Engineer: How does a binder grip a surface that mixes positive charges, exposed backbone and small nonpolar patches? That is the problem at this site on the growth inhibitor PemK from Hyphomicrobiales.

The target is: MRLPDRVEPGLVLKYGYLWSDEAESGREDGRKDRPAVVVLRREIVRNTLMVTVAAMTHSPPRAGQRPVMVPPAVKQRLGLDEQASWIVTHELNTFVWPGPDLRPIGRLPGSADDRCFYGYIPNSLLRKIVQGIADNRAEQRFKLVKRSFEGP

The starting minibinder, of 91 residues, is: MKKEKESKEARKFRKKIKKKYKKLAKKNLSIKEFFKQLLKLHKENKRFYKKRGYKYDQAEANRNYTEALDKGGERLGIEDPEKAEEEFLKQ

Here is the predicted structure of the unmutated complex.
Amino acid sequence: MRLPDRVEPGLVLKYGYLWSDEAESGREDGRKDRPAVVVLRREIVRNTLMVTVAAMTHSPPRAGQRPVMVPPAVKQRLGLDEQASWIVTHELNTFVWPGPDLRPIGRLPGSADDRCFYGYIPNSLLRKIVQGIADNRAEQRFKLVKRSFEGP
Amino acid sequence: MKKEKESKEARKFRKKIKKKYKKLAKKNLSIKEFFKQLLKLHKENKRFYKKRGYKYDQAEANRNYTEALDKGGERLGIEDPEKAEEEFLKQ
Repeated sequence: MRLPDRVEPGLVLKYGYLWSDEAESGREDGRKDRPAVVVLRREIVRNTLMVTVAAMTHSPPRAGQRPVMVPPAVKQRLGLDEQASWIVTHELNTFVWPGPDLRPIGRLPGSADDRCFYGYIPNSLLRKIVQGIADNRAEQRFKLVKRSFEGP
Repeated sequence: MKKEKESKEARKFRKKIKKKYKKLAKKNLSIKEFFKQLLKLHKENKRFYKKRGYKYDQAEANRNYTEALDKGGERLGIEDPEKAEEEFLKQ
């Protein structure tokens, strides 16, 4: 699996995202892989990077949860499908980079599609996502799932 | 572990197109002309790889486009560049 040269906010990964209710029920793996947007990176110690991601979904979240719609042109440039998609801002996953939950976007190892990333979103869209996260945190409607460093 | 080797022609073009995106982001253009030139560069980039059968790096192409959109939008005073782009594409 090919990693990006740098990880910065706005990068879209293919990720085994674990929903907060799944984590609370004792699951360690997400049910399916999905695009996820990096919203924060932080170096903890030398050579250790924490990355926090927001899930992309086709299932529209409730308006009170402050979802952010992904514009069709942005999805097209990322090579994503044509179905309407939203960024979930009321919960996140955080993990030590690269971690066991990154997925290749292609099907075969060593193919042109063995990268685990789609590309970047515009900064204006990232700002909307970060604002939605901040608002959900201020209103105490926010959950953070910490993923294990070691995979199953 | 080793990368597929990029041809000398493809490497030269990749550097050239990246510079074109950066220059476009600095131009003093109308909003309509900015988007027109941005989309033209995107098509030029895709056409180069398709015509020659070279490997197209969609993530890098997206990065170049997105950085130009962000920086050019800020320079031109566009509050919501992706919304403005969607409106331009309707035309």

Analyst: All structures and binding effects here are computed predictions, not laboratory measurements. The binder's helix 3 lies along the target from Phe117 to Asn123 and also meets its Arg77. Acidic residues in and just before helix 4 pair with the target's Arg77 and Lys128.

Engineer: What does N62H/T66E do in helix 3?

Analyst: Predicted affinity falls sharply, and no reliable binding arrangement emerges. Binder Asn62 originally rests on target Gly119 and hydrogen-bonds to the Tyr120 backbone, while binder Thr66 touches target Pro122. A ring may spoil that bond, or a charge may suit the proline poorly.

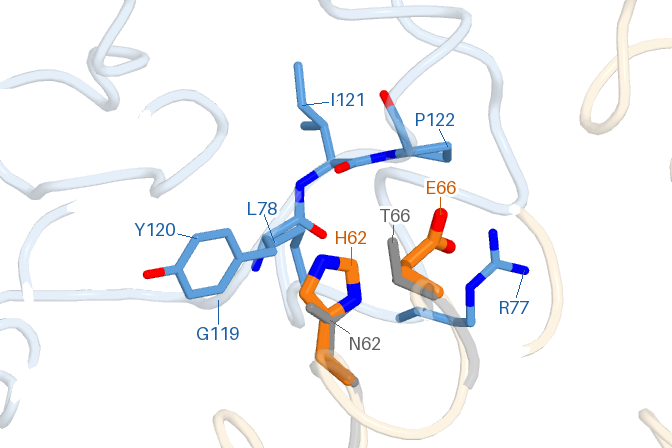
N62H/T66E overlaid on the earlier pose near target Gly119, Tyr120 and Pro122, with old side chains gray, new ones orange and target residues blue. Each close-up shows one of several predicted models, with close polar atoms joined by dashes; some don't hold up in repeat predictions, and the text doesn't count them.

Engineer: And N62L/P81I?

Analyst: This candidate ranks far lower and cannot be placed with confidence. Leucine is close to asparagine in size but cannot make its side-chain bond to target Tyr120. Replacing Pro81, which only grazes target Ser124, could also alter the binder's helix 4.

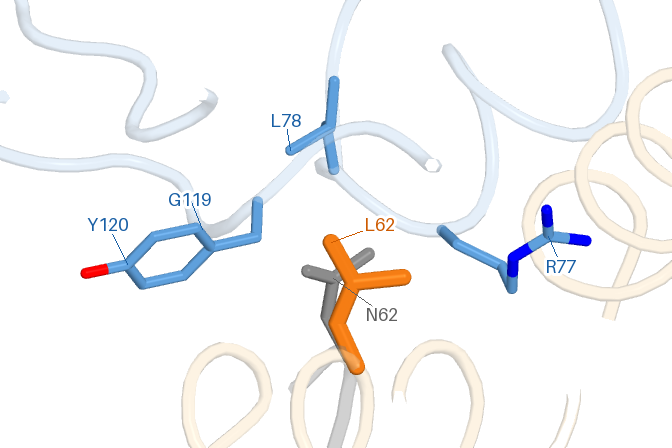
N62L overlaid on the earlier pose beside target Gly119 and Tyr120.

Engineer: How about T66M/D70T?

Analyst: It is predicted to be very damaging, leaving the binding geometry uncertain. Both original residues lie against target Pro122, and binder Asp70 accepts a hydrogen bond from the target's Asn123 backbone. Threonine may miss that bond, and methionine may crowd the loop.

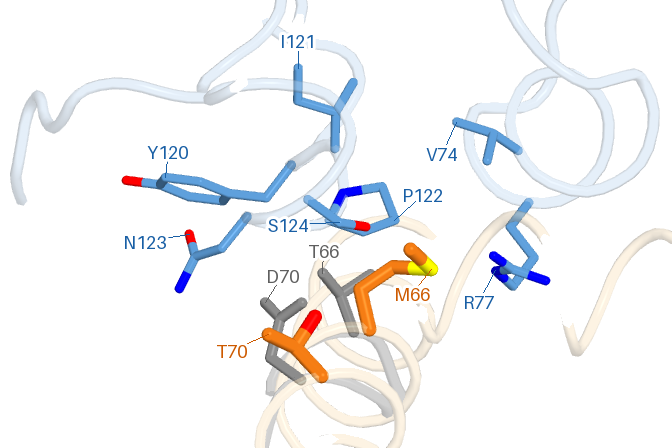
T66M/D70T overlaid on the earlier pose near target Pro122 and Asn123.

Engineer: What happens with Q58R?

Analyst: Predicted affinity falls, with no dependable model of the complex. Gln58, in binder helix 3, hydrogen-bonds to the backbone of target Arg77. A longer, positive side chain plausibly fits that spot less well than a neutral amide.

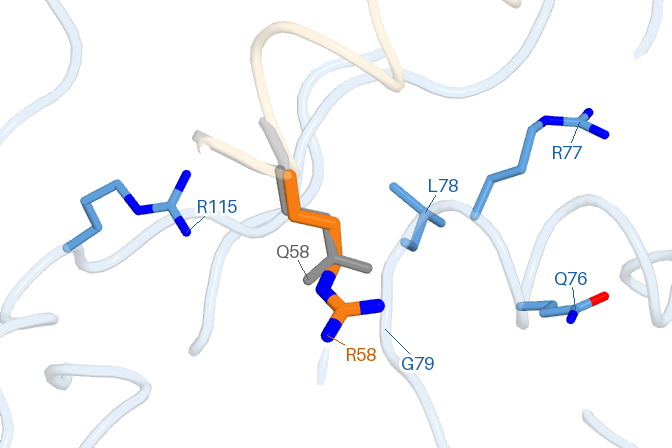
Q58R near target Gln76, Arg77 and Gly79.

Engineer: Where does N62Q/E86Q rank?

Analyst: Far lower, and its placement is unresolved. Glutamine keeps binder Asn62's amide but adds a carbon, perhaps overshooting target Tyr120. The other change neutralizes Glu86 of helix 4, which touches target Pro71 and bonds to the Ala73 backbone. Either could be responsible.

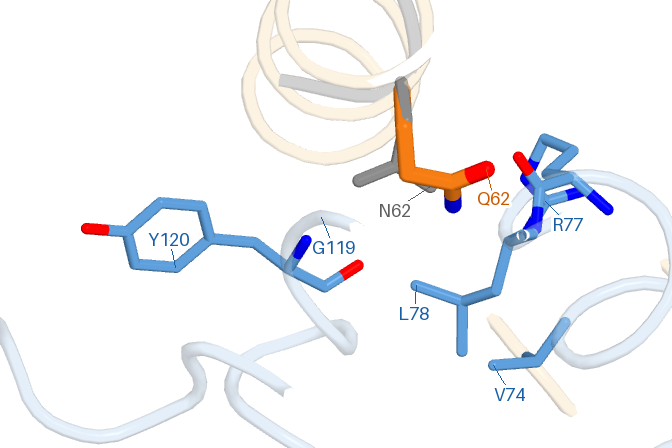
N62Q overlaid on the earlier pose among target Arg77, Gly119 and Tyr120.

Engineer: What about T66V alone?

Analyst: It is predicted to destabilize the complex greatly. Valine swaps threonine's hydroxyl for a methyl and ought to suit target Pro122, so the original contact doesn't explain this. The hydroxyl may matter, but there is no trustworthy new structure to show how.

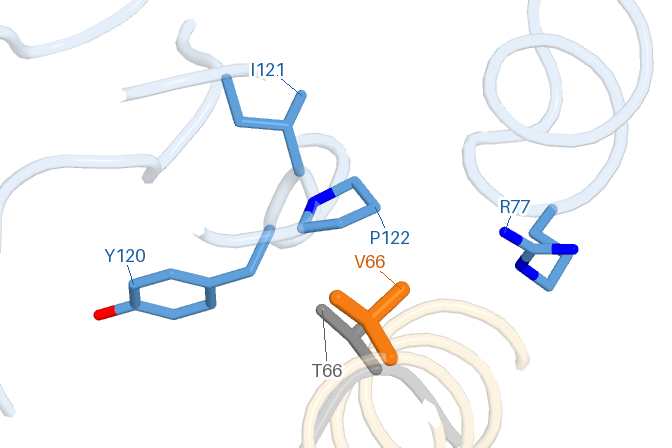
T66V overlaid on the earlier pose by target Tyr120 and Pro122.

Engineer: Suppose helix 3 takes two aromatic rings, N62F/L69F.

Analyst: That is expected to hurt badly, and the binder finds no clear position. Phenylalanine cannot supply binder Asn62's bond to target Tyr120, and it may be too bulky where binder Leu69 meets target Pro122.

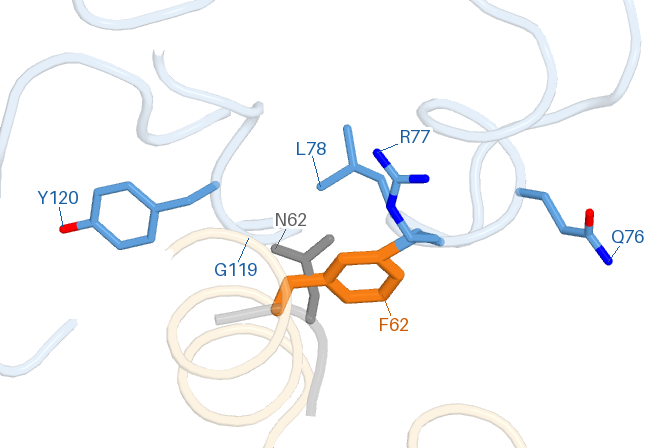
N62F with target Arg77, Gly119 and Tyr120.

Engineer: What does H42R do in helix 2?

Analyst: Predicted affinity drops steeply, without a credible docking arrangement. Binder His42 only brushes target Arg77, so little direct contact is at stake. Repulsion between the two arginines is a possible cause.

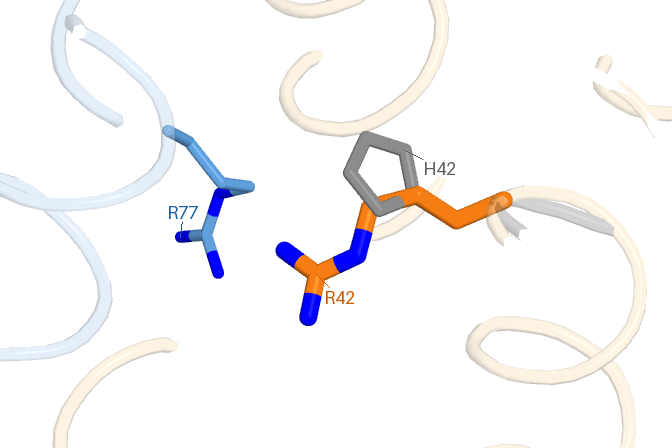
H42R overlaid on the earlier pose next to target Arg77.

Engineer: And E79K/E82W?

Analyst: The pair ranks far lower, with its orientation in doubt. Binder Glu79 sits in a loop without lasting target contact. Glu82, in helix 4, nestles against target Pro71, Ser124 and Leu125, hydrogen-bonds to that serine and forms a salt bridge with Lys128. Tryptophan removes the charge and probably overfills the space.

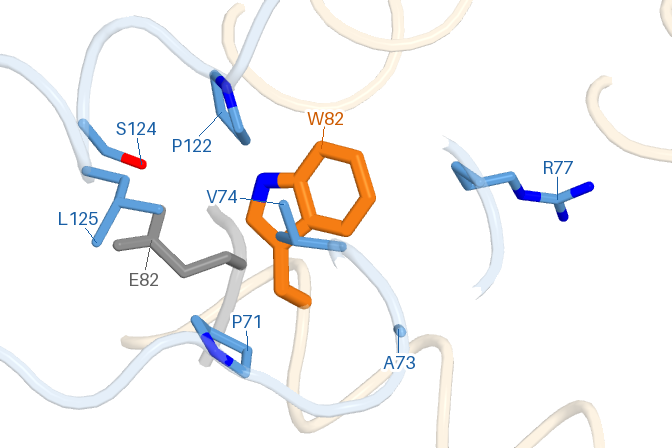
E82W among target Pro71, Ser124 and Leu125.

Engineer: How does D80W fare?

Analyst: It is predicted to be severely damaging, and no firm placement remains. Asp80, in the binder loop before helix 4, forms another salt bridge with target Lys128. Tryptophan cannot, which suggests this charge pair matters.

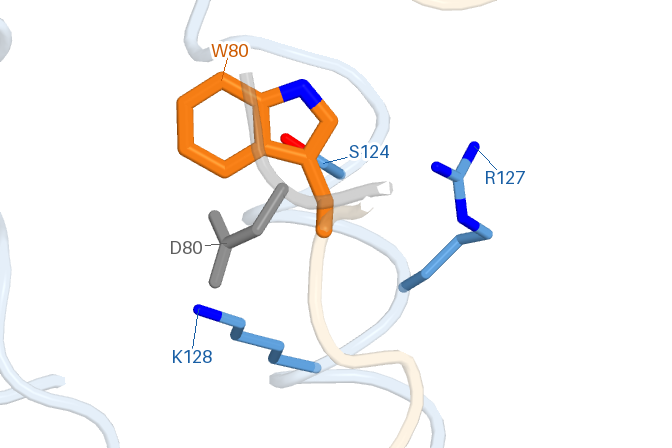
D80W overlaid on the earlier pose near target Ser124 and Lys128.

Engineer: What about E85D/E86H in helix 4?

Analyst: Predicted affinity falls a long way, and the new contacts are uncertain. Binder Glu85 forms a salt bridge with target Arg77, which the shorter aspartate may struggle to reach. Histidine may also lose binder Glu86's bond to the target's Ala73 backbone.

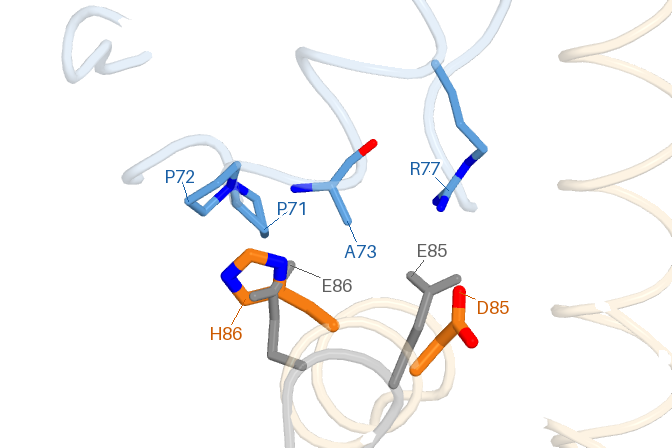
E85D/E86H overlaid on the earlier pose by target Pro71, Ala73 and Arg77.

Engineer: And E85R?

Analyst: It is expected to hurt greatly, with no convincing bound structure. The acid that pairs with target Arg77 becomes a positive group, so attraction probably turns into repulsion.

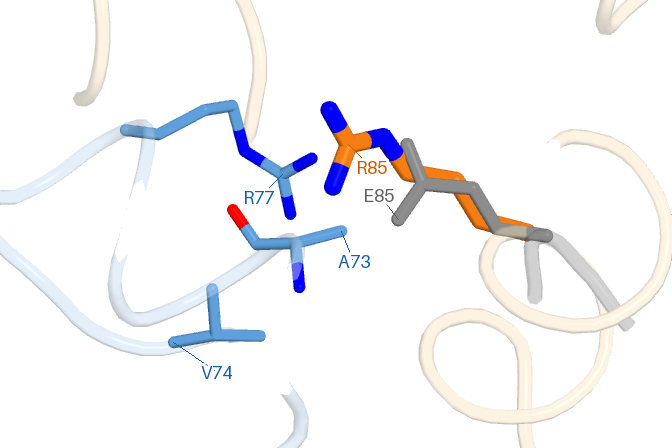
E85R overlaid on the earlier pose beside target Ala73 and Arg77.

Engineer: What does E79K do by itself?

Analyst: Predicted affinity rises sharply, and this becomes the working design. Neither glutamate nor lysine holds a target contact here, but binder Ala59 gains packing against target Arg115, and binder Asn62 against target Arg77. The effect seems indirect, perhaps through the charge balance of the binder's acidic loop. It also points to E82W as the harmful half of the earlier pair.

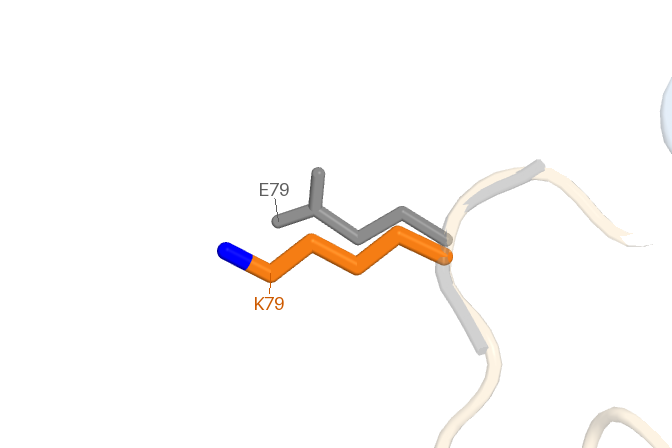
E79K, with no target residue near enough to be drawn.

Engineer: With Lys79 in the binder, how does Q58R compare?

Analyst: It ranks lower. In the working design, Gln58 bonds to the backbones of target Gln76 and Arg77 and lies against Leu78 and Gly79. Arginine retains only the Gly79 contact, and binder Asn62 loses its packing against target Arg77. The amide appears better matched to this exposed backbone.

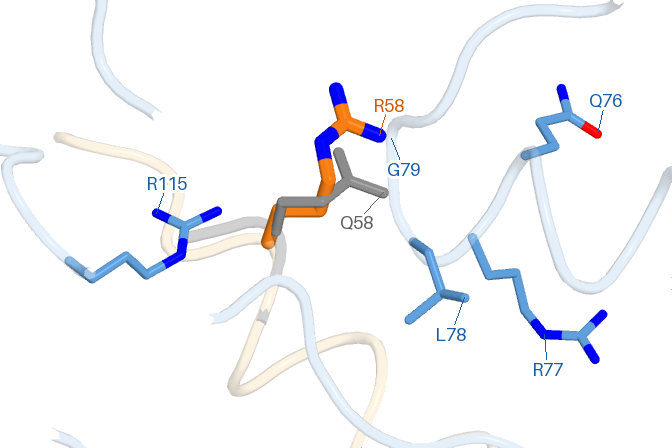
Q58R alongside target Gln76, Arg77, Leu78 and Gly79.

Engineer: What about S7P/Y65E?

Analyst: It is predicted to be advantageous, and both changes join E79K in the working design. Binder position 7, in a loop, has no stable target contact either way. Glu65 in helix 3 lies against target Arg77 as the tyrosine does, and plausibly adds charge attraction, though neither change is tested alone. Binder Thr66 shifts from target Pro122 to Tyr120, binder Glu85 gains target Ala73, and binder Ala59 leaves target Phe117.

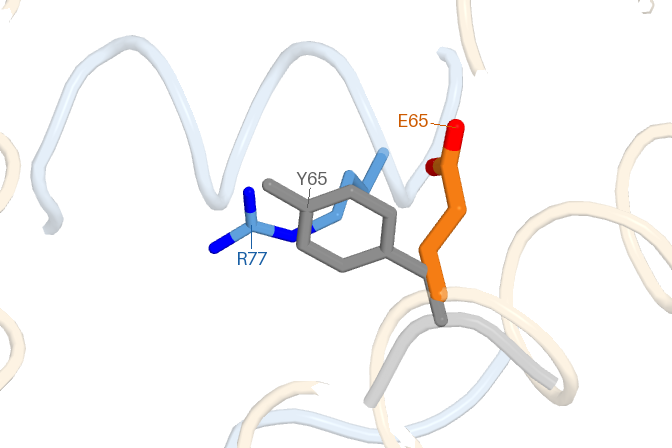
Y65E next to target Arg77.

Engineer: How does A59R/R63M do on that background?

Analyst: It ranks far lower, with no settled binding mode. Binder Ala59 touches target Arg115, where arginine could bring crowding and repulsion. Binder Arg63 only skims target Tyr120, but its replacement may contribute too.

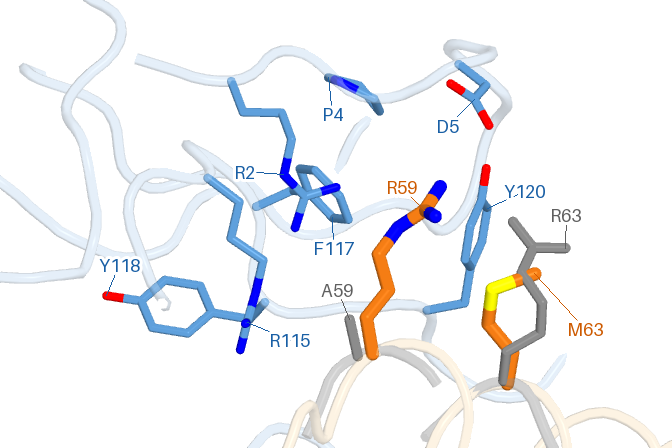
A59R/R63M overlaid on the earlier pose near target Arg115, Phe117 and Tyr120.

Engineer: And Q58E/E85R?

Analyst: This is predicted to destabilize the complex strongly, leaving no reliable fit. Binder Glu85's salt bridge with target Arg77 is again sacrificed. Glutamate also lacks the hydrogen-bond donor that binder Gln58 probably offers to that arginine's backbone.

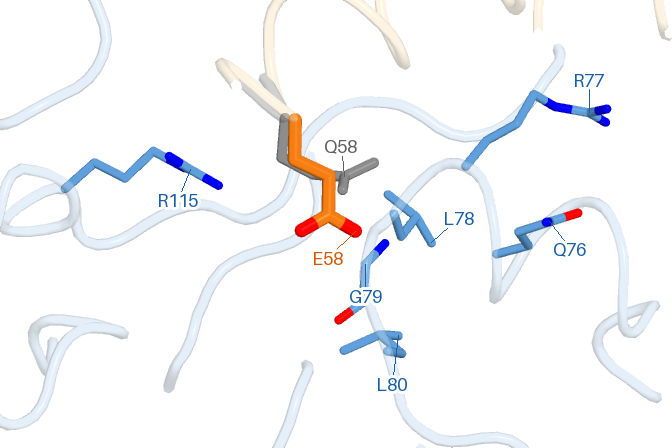
Q58E overlaid on the earlier pose by target Arg77, Leu78 and Gly79.

Engineer: What happens with K55R/R63N?

Analyst: Predicted affinity falls heavily. Lys55, in a binder loop, touches target Ala112, whereas arginine there approaches the like charge of target Arg2. Binder Asn63 gains a bond to the target's Tyr120 backbone, and binder Ala59 and Thr66 return to target Phe117 and Pro122. However, Thr66 leaves target Tyr120, and binder Asn62 loses its contact with target Gly119 and a bond to the Arg77 backbone. Those losses and the repulsion may outweigh the gains.

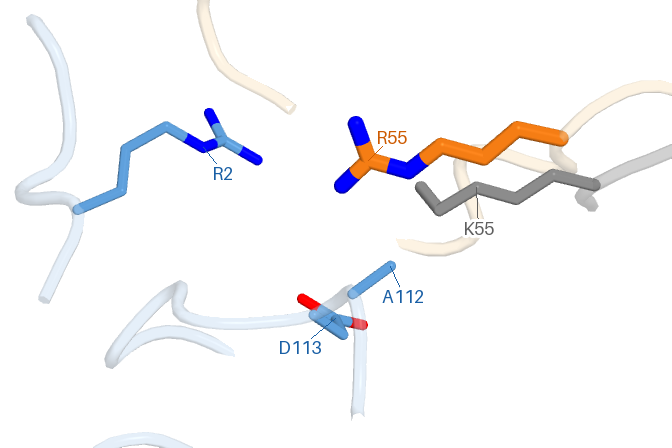
K55R near target Arg2, Ala112 and Asp113.

Engineer: Which design ranks highest overall?

Analyst: The one carrying S7P/Y65E/E79K, which ranks far above the start and has a confidently predicted interface.

Its sequence is: MKKEKEPKEARKFRKKIKKKYKKLAKKNLSIKEFFKQLLKLHKENKRFYKKRGYKYDQAEANRNETEALDKGGERLGIKDPEKAEEEFLKQ

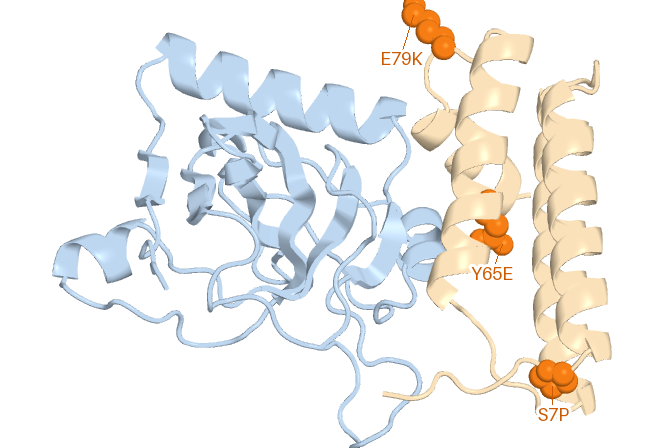
The whole final complex, with the target pale blue, the binder pale orange and the S7P/Y65E/E79K side chains as orange spheres.

Engineer: So what does this target want from a binder?

Analyst: The predictions favor acids facing its positive charges: binder Asp80 and Glu82 at target Lys128, and binder Glu85, possibly with Glu65, at target Arg77. Along helix 3, they favor Gln58, Asn62 and Asp70 for bonding to exposed target backbone, with small Ala59, Thr66 and nonpolar Leu69 providing close packing. Away from direct contact, lysine is preferred to glutamate at binder position 79.

They argue against arginine at binder positions 42, 58 and 85, tryptophan in place of the acids at 80 and 82, and even valine at 66. Every candidate replacing Asn62 ranks far lower, but each carries a second change, so that preference is less certain, as are those at 59, 69 and 70.